Student: The target is a FeoA domain from Eubacteriales, with this sequence: MPLNLADKNKIYIIQRIVGNKDMVHRLQSLGFVVGSKISVLSEINENYVVVIKDIKIGLAKEYVKRIIVA

The starting antibody Fv is: VH: EVQLVQSGAEVKKPGASVKVSCKASGYTFTDFAIHWVRQAPGQGLEWIGGILPYNGDTKYRQKFQGRVTMTADTSTSTVYMELSSLRSEDTAVYYCARYTQIESGSGTPQLKMVWGQGTLVTVSS VL: DVQVTQSPSSLSASVGDRVTITCRSSQSDDDDDDDNLISWYLHKPGKAPQLLIYENSNRASGVPDRFSGSGSGTDFTLTISSLQPEDFATYYCMQEDNEPYTFGQGTKVEIK

The predicted pose of the binder on its target:
Amino acid sequence: MPLNLADKNKIYIIQRIVGNKDMVHRLQSLGFVVGSKISVLSEINENYVVVIKDIKIGLAKEYVKRIIVA
Amino acid sequence: EVQLVQSGAEVKKPGASVKVSCKASGYTFTDFAIHWVRQAPGQGLEWIGGILPYNGDTKYRQKFQGRVTMTADTSTSTVYMELSSLRSEDTAVYYCARYTQIESGSGTPQLKMVWGQGTLVTVSS
Amino acid sequence: DVQVTQSPSSLSASVGDRVTITCRSSQSDDDDDDDNLISWYLHKPGKAPQLLIYENSNRASGVPDRFSGSGSGTDFTLTISSLQPEDFATYYCMQEDNEPYTFGQGTKVEIK
Repeated sequence: MPLNLADKNKIYIIQRIVGNKDMVHRLQSLGFVVGSKISVLSEINENYVVVIKDIKIGLAKEYVKRIIVA
Repeated sequence: EVQLVQSGAEVKKPGASVKVSCKASGYTFTDFAIHWVRQAPGQGLEWIGGILPYNGDTKYRQKFQGRVTMTADTSTSTVYMELSSLRSEDTAVYYCARYTQIESGSGTPQLKMVWGQGTLVTVSS
Repeated sequence: DVQVTQSPSSLSASVGDRVTITCRSSQSDDDDDDDNLISWYLHKPGKAPQLLIYENSNRASGVPDRFSGSGSGTDFTLTISSLQPEDFATYYCMQEDNEPYTFGQGTKVEIK
């Protein structure tokens, strides 16, 4: 399921990253890679605060919906 | 290479249960969800549910809720799908599947599904 | 569970024809312009299903360019631009917007 639909404060595992070359590269450079644990702390006006590798990162919905979790 | 190998065909009577296994190899078993899909003869595809072996989280289609149980054994890299209270309409080929990504020629990953070979379950009196 | 409905249930076509299959989801999860996540599968008897399209419009690995997906909101389309002999099969859409996932009832594409 896309990460923008995930329950807050629940740990998920990244199953795939979907998007064009630039989108995938940007997400991977920030540490969003398949097999990583991730959670959503908050969402305000289509901006998400996510936790990956114990780091809080702010992402727009455009990026968050490209992160498919289970 | 990612592979999913399922247990063999089964013949069951109405009211019995069946447990189909799906042994995974070629990847980190705990990190990827396994999905189960079936097709009855002359019918369409049905998604049954999925399991994430990392924590055992399951999701089932409401039609199967209460009759299906999915489990994972990390020591053998095997998921199981058990369907109880079998009826003749449960006669189908059952597949396990997972998503995988393959590098495209442009360097952008593309999605692919890896399927088990299928397990025929026949429910007859 | 979210329901998806395909149209038509079957069609007859010749090699070289343009084929269009539609899929309608019973509801979008939100009103903020986010679409359902629709995938398309090809299925032939005795074989495992084959993923064709994911995320509404992305071709899966190894899928020929003649297959394309489009649509937004609740209405989605699979198009086969020039039907080939190997394309006679049953096609399914599936919504992946929410778990549990649900398949459409299928569209059988038969030789005319």

Tutor: Every structure and outcome we discuss comes from a computed prediction of the interface, not from a measurement.

Student: Numbering each chain sequentially, what does VL Glu55→Ile in CDR-L2 do?

Tutor: This mutant ranks lower than the starting design, which remains our reference. The glutamate lies against Val18, on a target strand, whereas with isoleucine the binder cannot be placed reliably. A hydrophobic residue might seem a natural partner for valine, but perhaps the branched shape fits poorly or the site needs a polar tip.

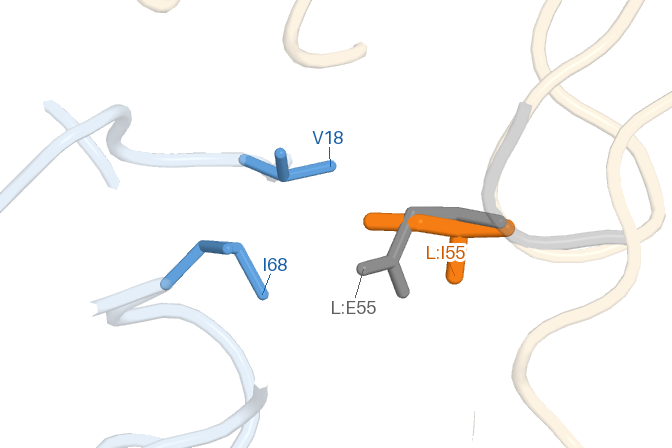
VL Glu55→Ile is overlaid on the reference pose near target Val18 and Ile68, with the old side chain gray, the new one orange and target residues blue. Throughout, dashed lines are the polar contacts of just the one model drawn; a bond that most other predictions lack is treated as absent in the text.

Student: What about VL Asp34→Glu in CDR-L1?

Tutor: Predicted affinity is about the same, so the reference keeps aspartate. Both residues form a salt bridge with Lys61 on a target helix. Lysine is long and flexible, which probably lets the pairing absorb the extra methylene of glutamate.

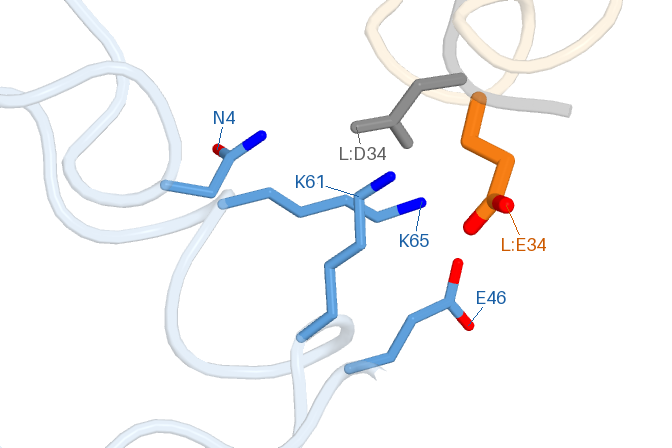
VL Asp34→Glu is shown with target Asn4, Glu46, Lys61 and Lys65.

Student: How does VH Pro109→Gly in CDR-H3 fare?

Tutor: It ranks level with the reference and is not carried forward. Proline rests on Val24 in a target helix, while glycine, lacking a side chain, makes no lasting contact. That suggests the contact with Val24 contributes little by itself.

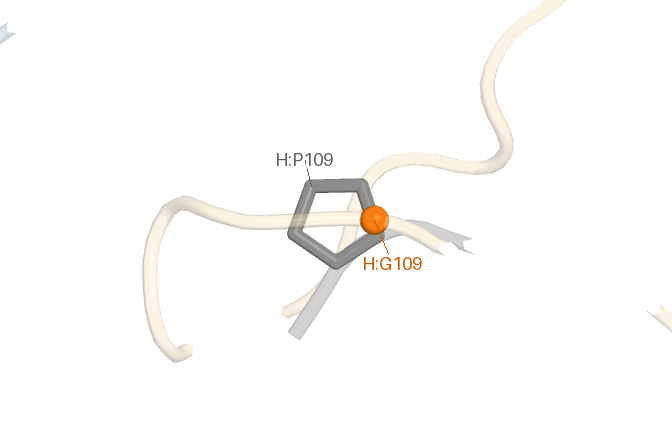
VH Pro109→Gly is shown with the reference binder overlaid on the mutant's pose and no target residue near enough to draw.

Student: And VH Asp31→Val, in CDR-H1?

Tutor: Predicted binding is essentially unchanged, and aspartate stays. It makes a backbone hydrogen bond to target Gln15 and sits against target Gly35. Valine preserves both and also reaches target Ile13, without evident benefit. A hydrogen bond made through the main chain can survive a very different side chain.

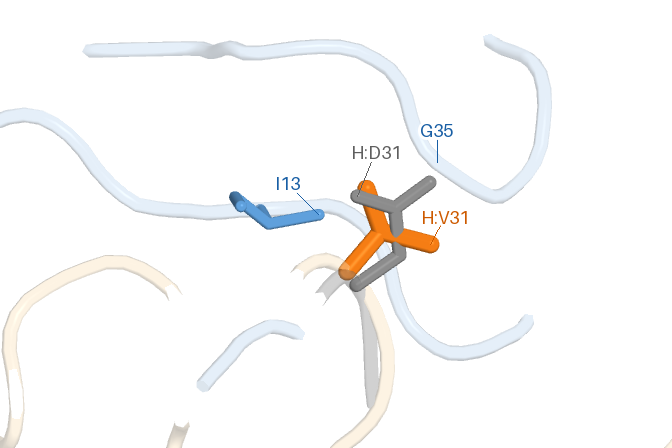
VH Asp31→Val appears beside target Ile13 and Gly35.

Student: What happens with VH Tyr99→Gln in CDR-H3?

Tutor: It underperforms in silico by a wide margin and is set aside. The tyrosine only grazes target Arg16, yet the glutamine mutant has no dependable modelled arrangement on the target. So light a contact does not explain the loss. The ring may support the shape of CDR-H3 or its fit against VL.

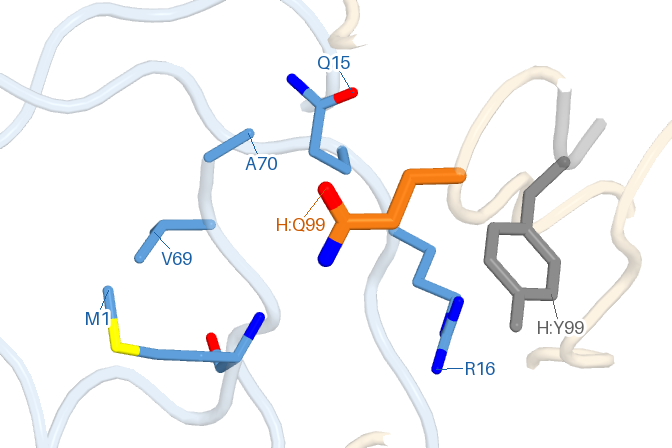
VH Tyr99→Gln is overlaid on the reference pose, with target Met1, Gln15, Arg16, Val69 and Ala70.

Student: Returning to VH position 109, what does Pro109→Val give?

Tutor: That change is predicted to diminish binding, so proline remains. Where proline meets target Val24, valine's contacts cannot be assigned because the complex becomes uncertain. Since glycine is tolerated, losing the proline ring is unlikely to be the whole cause. More plausibly, valine's branching next to the backbone crowds the site or disfavors a bend that both proline and glycine allow.

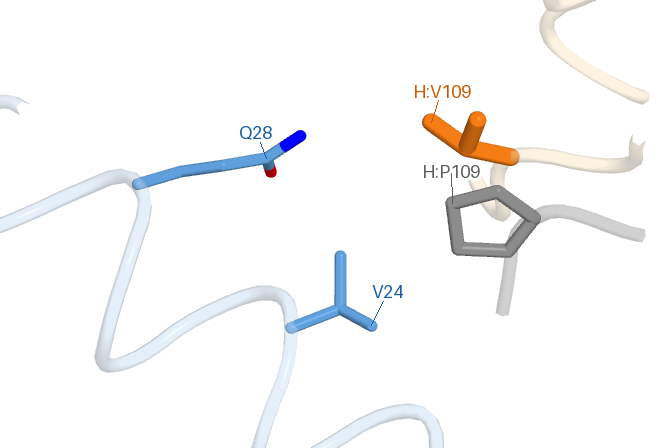
VH Pro109→Val is drawn with target Val24 and Gln28.

Student: How about VH Asp31→Thr?

Tutor: It neither outperforms nor underperforms the reference in silico, and is not kept. Threonine retains the backbone hydrogen bond to target Gln15 and the contact with Gly35, while VH Tyr54 picks up a hydrogen bond to target Lys37. With acidic, hydrophobic and neutral polar residues ranking alike, position 31 appears to work mainly through its backbone.

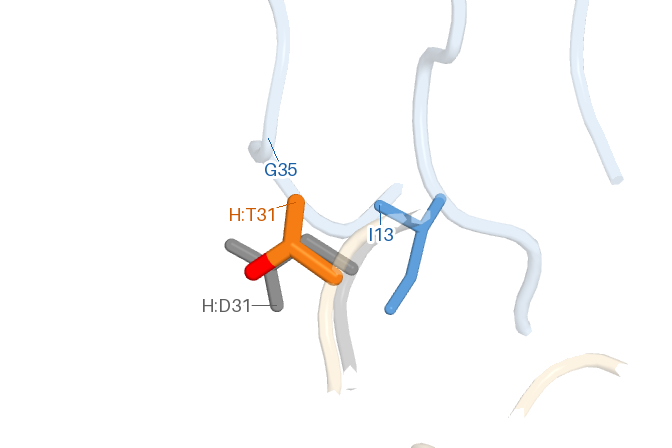
VH Asp31→Thr is shown next to target Ile13 and Gly35.

Student: What is the effect of VL Glu96→Asp in CDR-L3?

Tutor: This mutant ranks higher and becomes the reference. Glutamate forms a salt bridge with Arg16 on a target strand; aspartate keeps it and adds a backbone hydrogen bond to the same residue. Elsewhere, VL Tyr101 gains a hydrogen bond to target Arg16, VL Glu55 gains one to the backbone of target Gly19, and VL Asp35 forms a salt bridge with target Lys65. The charge is unchanged, so the shorter side chain probably lets VL settle more snugly against the target.

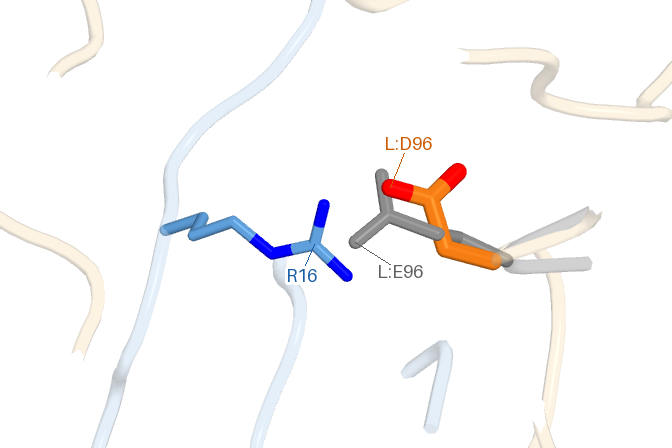
VL Glu96→Asp is shown with target Arg16, the previous binder overlaid on the mutant's pose.

Student: With VL Asp96 in place, what does VH Thr100→Leu in CDR-H3 do?

Tutor: Predicted affinity is higher, and leucine joins the reference. Neither residue touches the target consistently, and the contact that appears is on the other chain, between VL Asn98 and target Pro2. The local contacts therefore do not explain the gain, though leucine might help by shaping the loop from within the antibody.

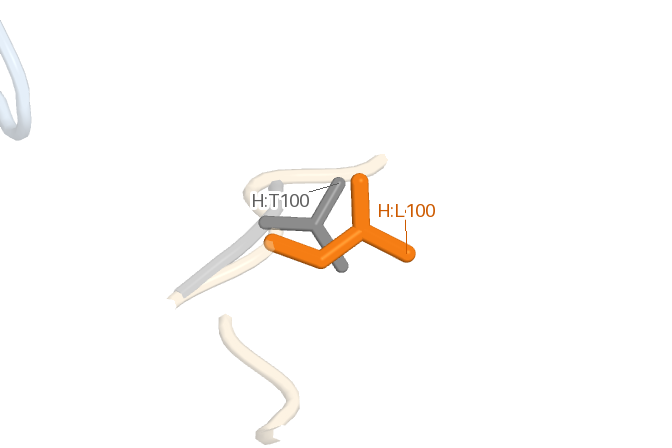
VH Thr100→Leu is shown with no target residue close enough to include.

Student: And VH Tyr99→Lys?

Tutor: It ranks far lower, so tyrosine is retained. In the current reference the ring lies against target Arg16, while the lysine mutant yields no trustworthy placement. An aromatic face suits arginine's flat, charged group, and lysine could repel it. But neutral glutamine also does poorly, so the missing ring is the likelier common cause.

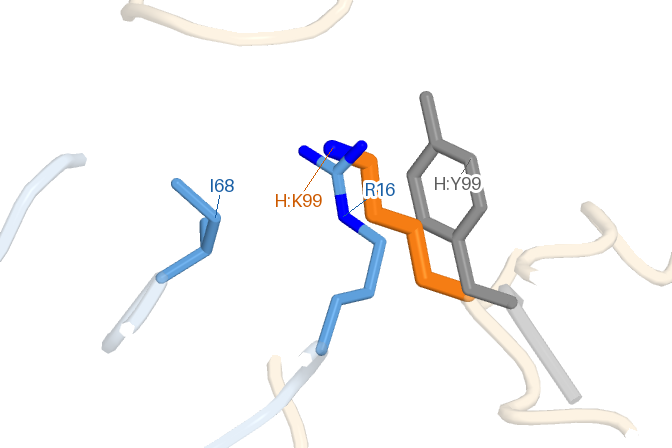
VH Tyr99→Lys is overlaid on the reference pose beside target Arg16 and Ile68.

Student: What does VH Phe32→Arg in CDR-H1 do?

Tutor: It is predicted to diminish binding sharply and is dropped. Phenylalanine makes a hydrophobic contact with Val34 in a target loop. With arginine, it is unclear how the antibody would sit on the target at all. A likely reason is that a flexible, charged side chain is costly to bury where a nonpolar ring fits.

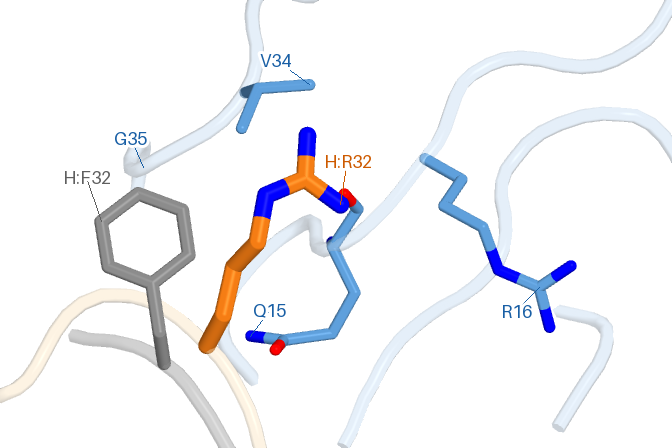
VH Phe32→Arg is overlaid on the reference pose among target Gln15, Arg16, Val34 and Gly35.

Student: How does VH Ser104→Asp in CDR-H3 compare?

Tutor: The ranking hardly moves, and serine stays. Neither residue has a stable contact with the target. Around them, VH Gln101 regains contacts it has in the starting design, with target Arg16 and the Ile17 backbone, and VH Ser106 makes a backbone hydrogen bond to target Lys21. Meanwhile VL Tyr101 loses its hydrogen bond to target Arg16. These shifts may offset each other.

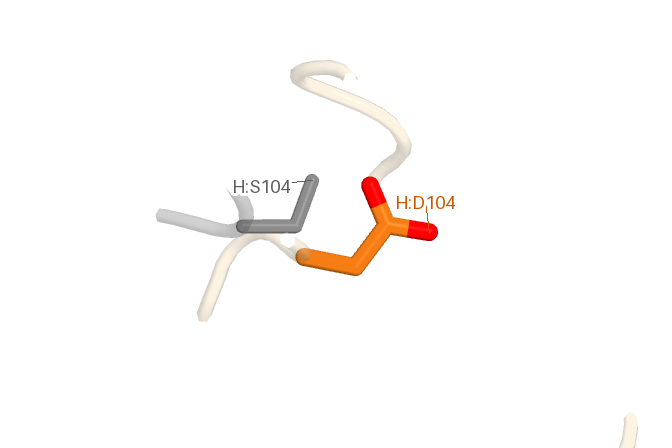
VH Ser104→Asp is pictured with no target residue within drawing range.

Student: What about VH Tyr54→Arg in CDR-H2?

Tutor: Predicted affinity is much lower, leaving the reference as it is. Tyrosine spreads across target Ile11, Ile13 and Lys37. Arginine keeps only the packing against Ile13 and brings its positive charge close to Lys37. Further away, VL Asp35 loses its salt bridge to target Lys65 and VL Glu99 its hydrogen bond to the target Met1 backbone, although VH Gln101 gains one to the target Ile17 backbone. Poorer hydrophobic coverage and charge repulsion probably both contribute.

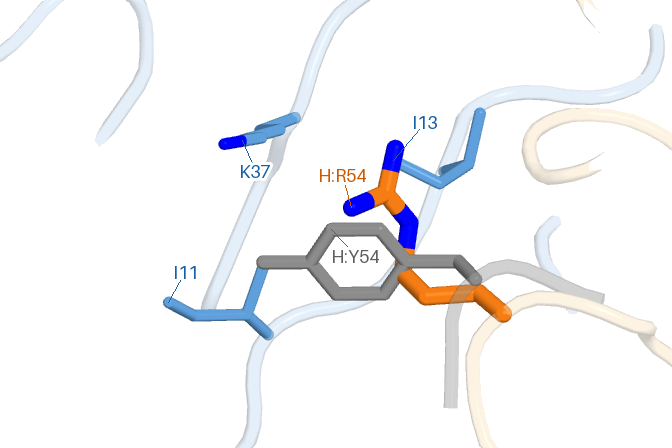
VH Tyr54→Arg is shown against target Ile11, Ile13 and Lys37.

Student: What happens with VL Asp97→Tyr in CDR-L3?

Tutor: It outperforms the reference in silico and is carried forward. Aspartate only brushes target Met1, Pro2, Arg16 and Ile68. Tyrosine nestles against Pro2 and Ile68 and forms a hydrogen bond with the backbone of target Lys65. It seems to suit this patch because the ring can cover nonpolar side chains while the hydroxyl can reach a main-chain partner.

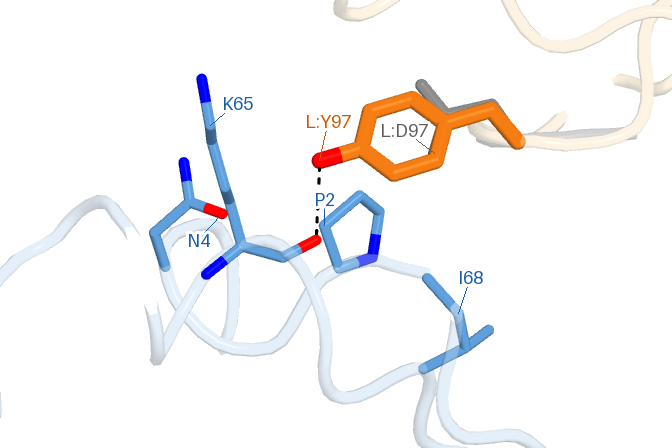
VL Asp97→Tyr is drawn with target Pro2, Asn4, Lys65 and Ile68.

Student: And VL Asp32→Arg in CDR-L1?

Tutor: Predicted affinity stays roughly level, so the change is not adopted. Aspartate forms a salt bridge with target Lys61 but also lies near the like charge of target Glu46. Arginine makes no persistent contact. Removing an attraction and a repulsion together may leave little net effect.

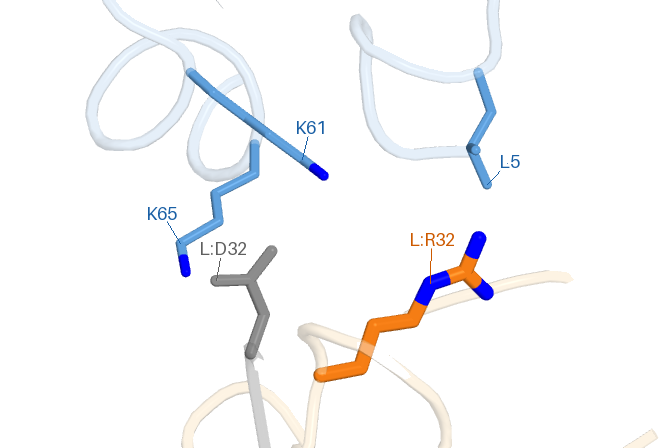
VL Asp32→Arg appears with target Leu5, Lys61 and Lys65.

Student: Which design ranks highest overall?

Tutor: The one combining VL Glu96→Asp, VH Thr100→Leu and VL Asp97→Tyr. It ranks far higher than the start, and its interface is predicted with confidence. Its sequence is: VH: EVQLVQSGAEVKKPGASVKVSCKASGYTFTDFAIHWVRQAPGQGLEWIGGILPYNGDTKYRQKFQGRVTMTADTSTSTVYMELSSLRSEDTAVYYCARYLQIESGSGTPQLKMVWGQGTLVTVSS VL: DVQVTQSPSSLSASVGDRVTITCRSSQSDDDDDDDNLISWYLHKPGKAPQLLIYENSNRASGVPDRFSGSGSGTDFTLTISSLQPEDFATYYCMQDYNEPYTFGQGTKVEIK

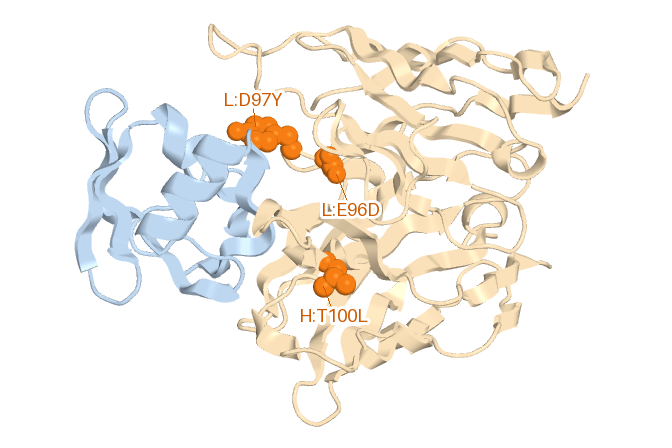
The whole final complex shows the target in pale blue and the binder in pale orange, with side chains that differ from the start as orange spheres.

Student: So what does this target want from a binder?

Tutor: The predictions favor surrounding target Arg16 with complementary groups. A short acid at VL 96 pairs with it, VL Tyr101 supplies a hydrogen bond, and VH Tyr99 and Leu111 lie against it. They also favor aromatic rings on the target's nonpolar patches: VH Phe32 on Val34, VH Tyr54 on Ile11 and Ile13, and VL Tyr97 on Pro2 and Ile68. Leucine is preferred over threonine at VH 100, apparently indirectly, and glutamate over isoleucine at VL 55, where it meets target Val18 and the Gly19 backbone.

The modelled interface also includes backbone hydrogen bonds from VH Asp31 and Ala33 to target Gln15. VH Leu52 covers target Ile13 and Ala70, and salt bridges join VH Asp57 to target Lys10 and VL Asp35 to target Lys65, though no mutant tests these side chains.

The predictions argue most strongly against replacing the rings at VH 32, 54 and 99 with positively charged residues, or with glutamine at 99. They also disfavor valine at VH 109, where proline or glycine serves. VH 31, VH 104, VL 32 and VL 34 tolerate the changes tried, making them the likeliest places to vary without lowering predicted affinity.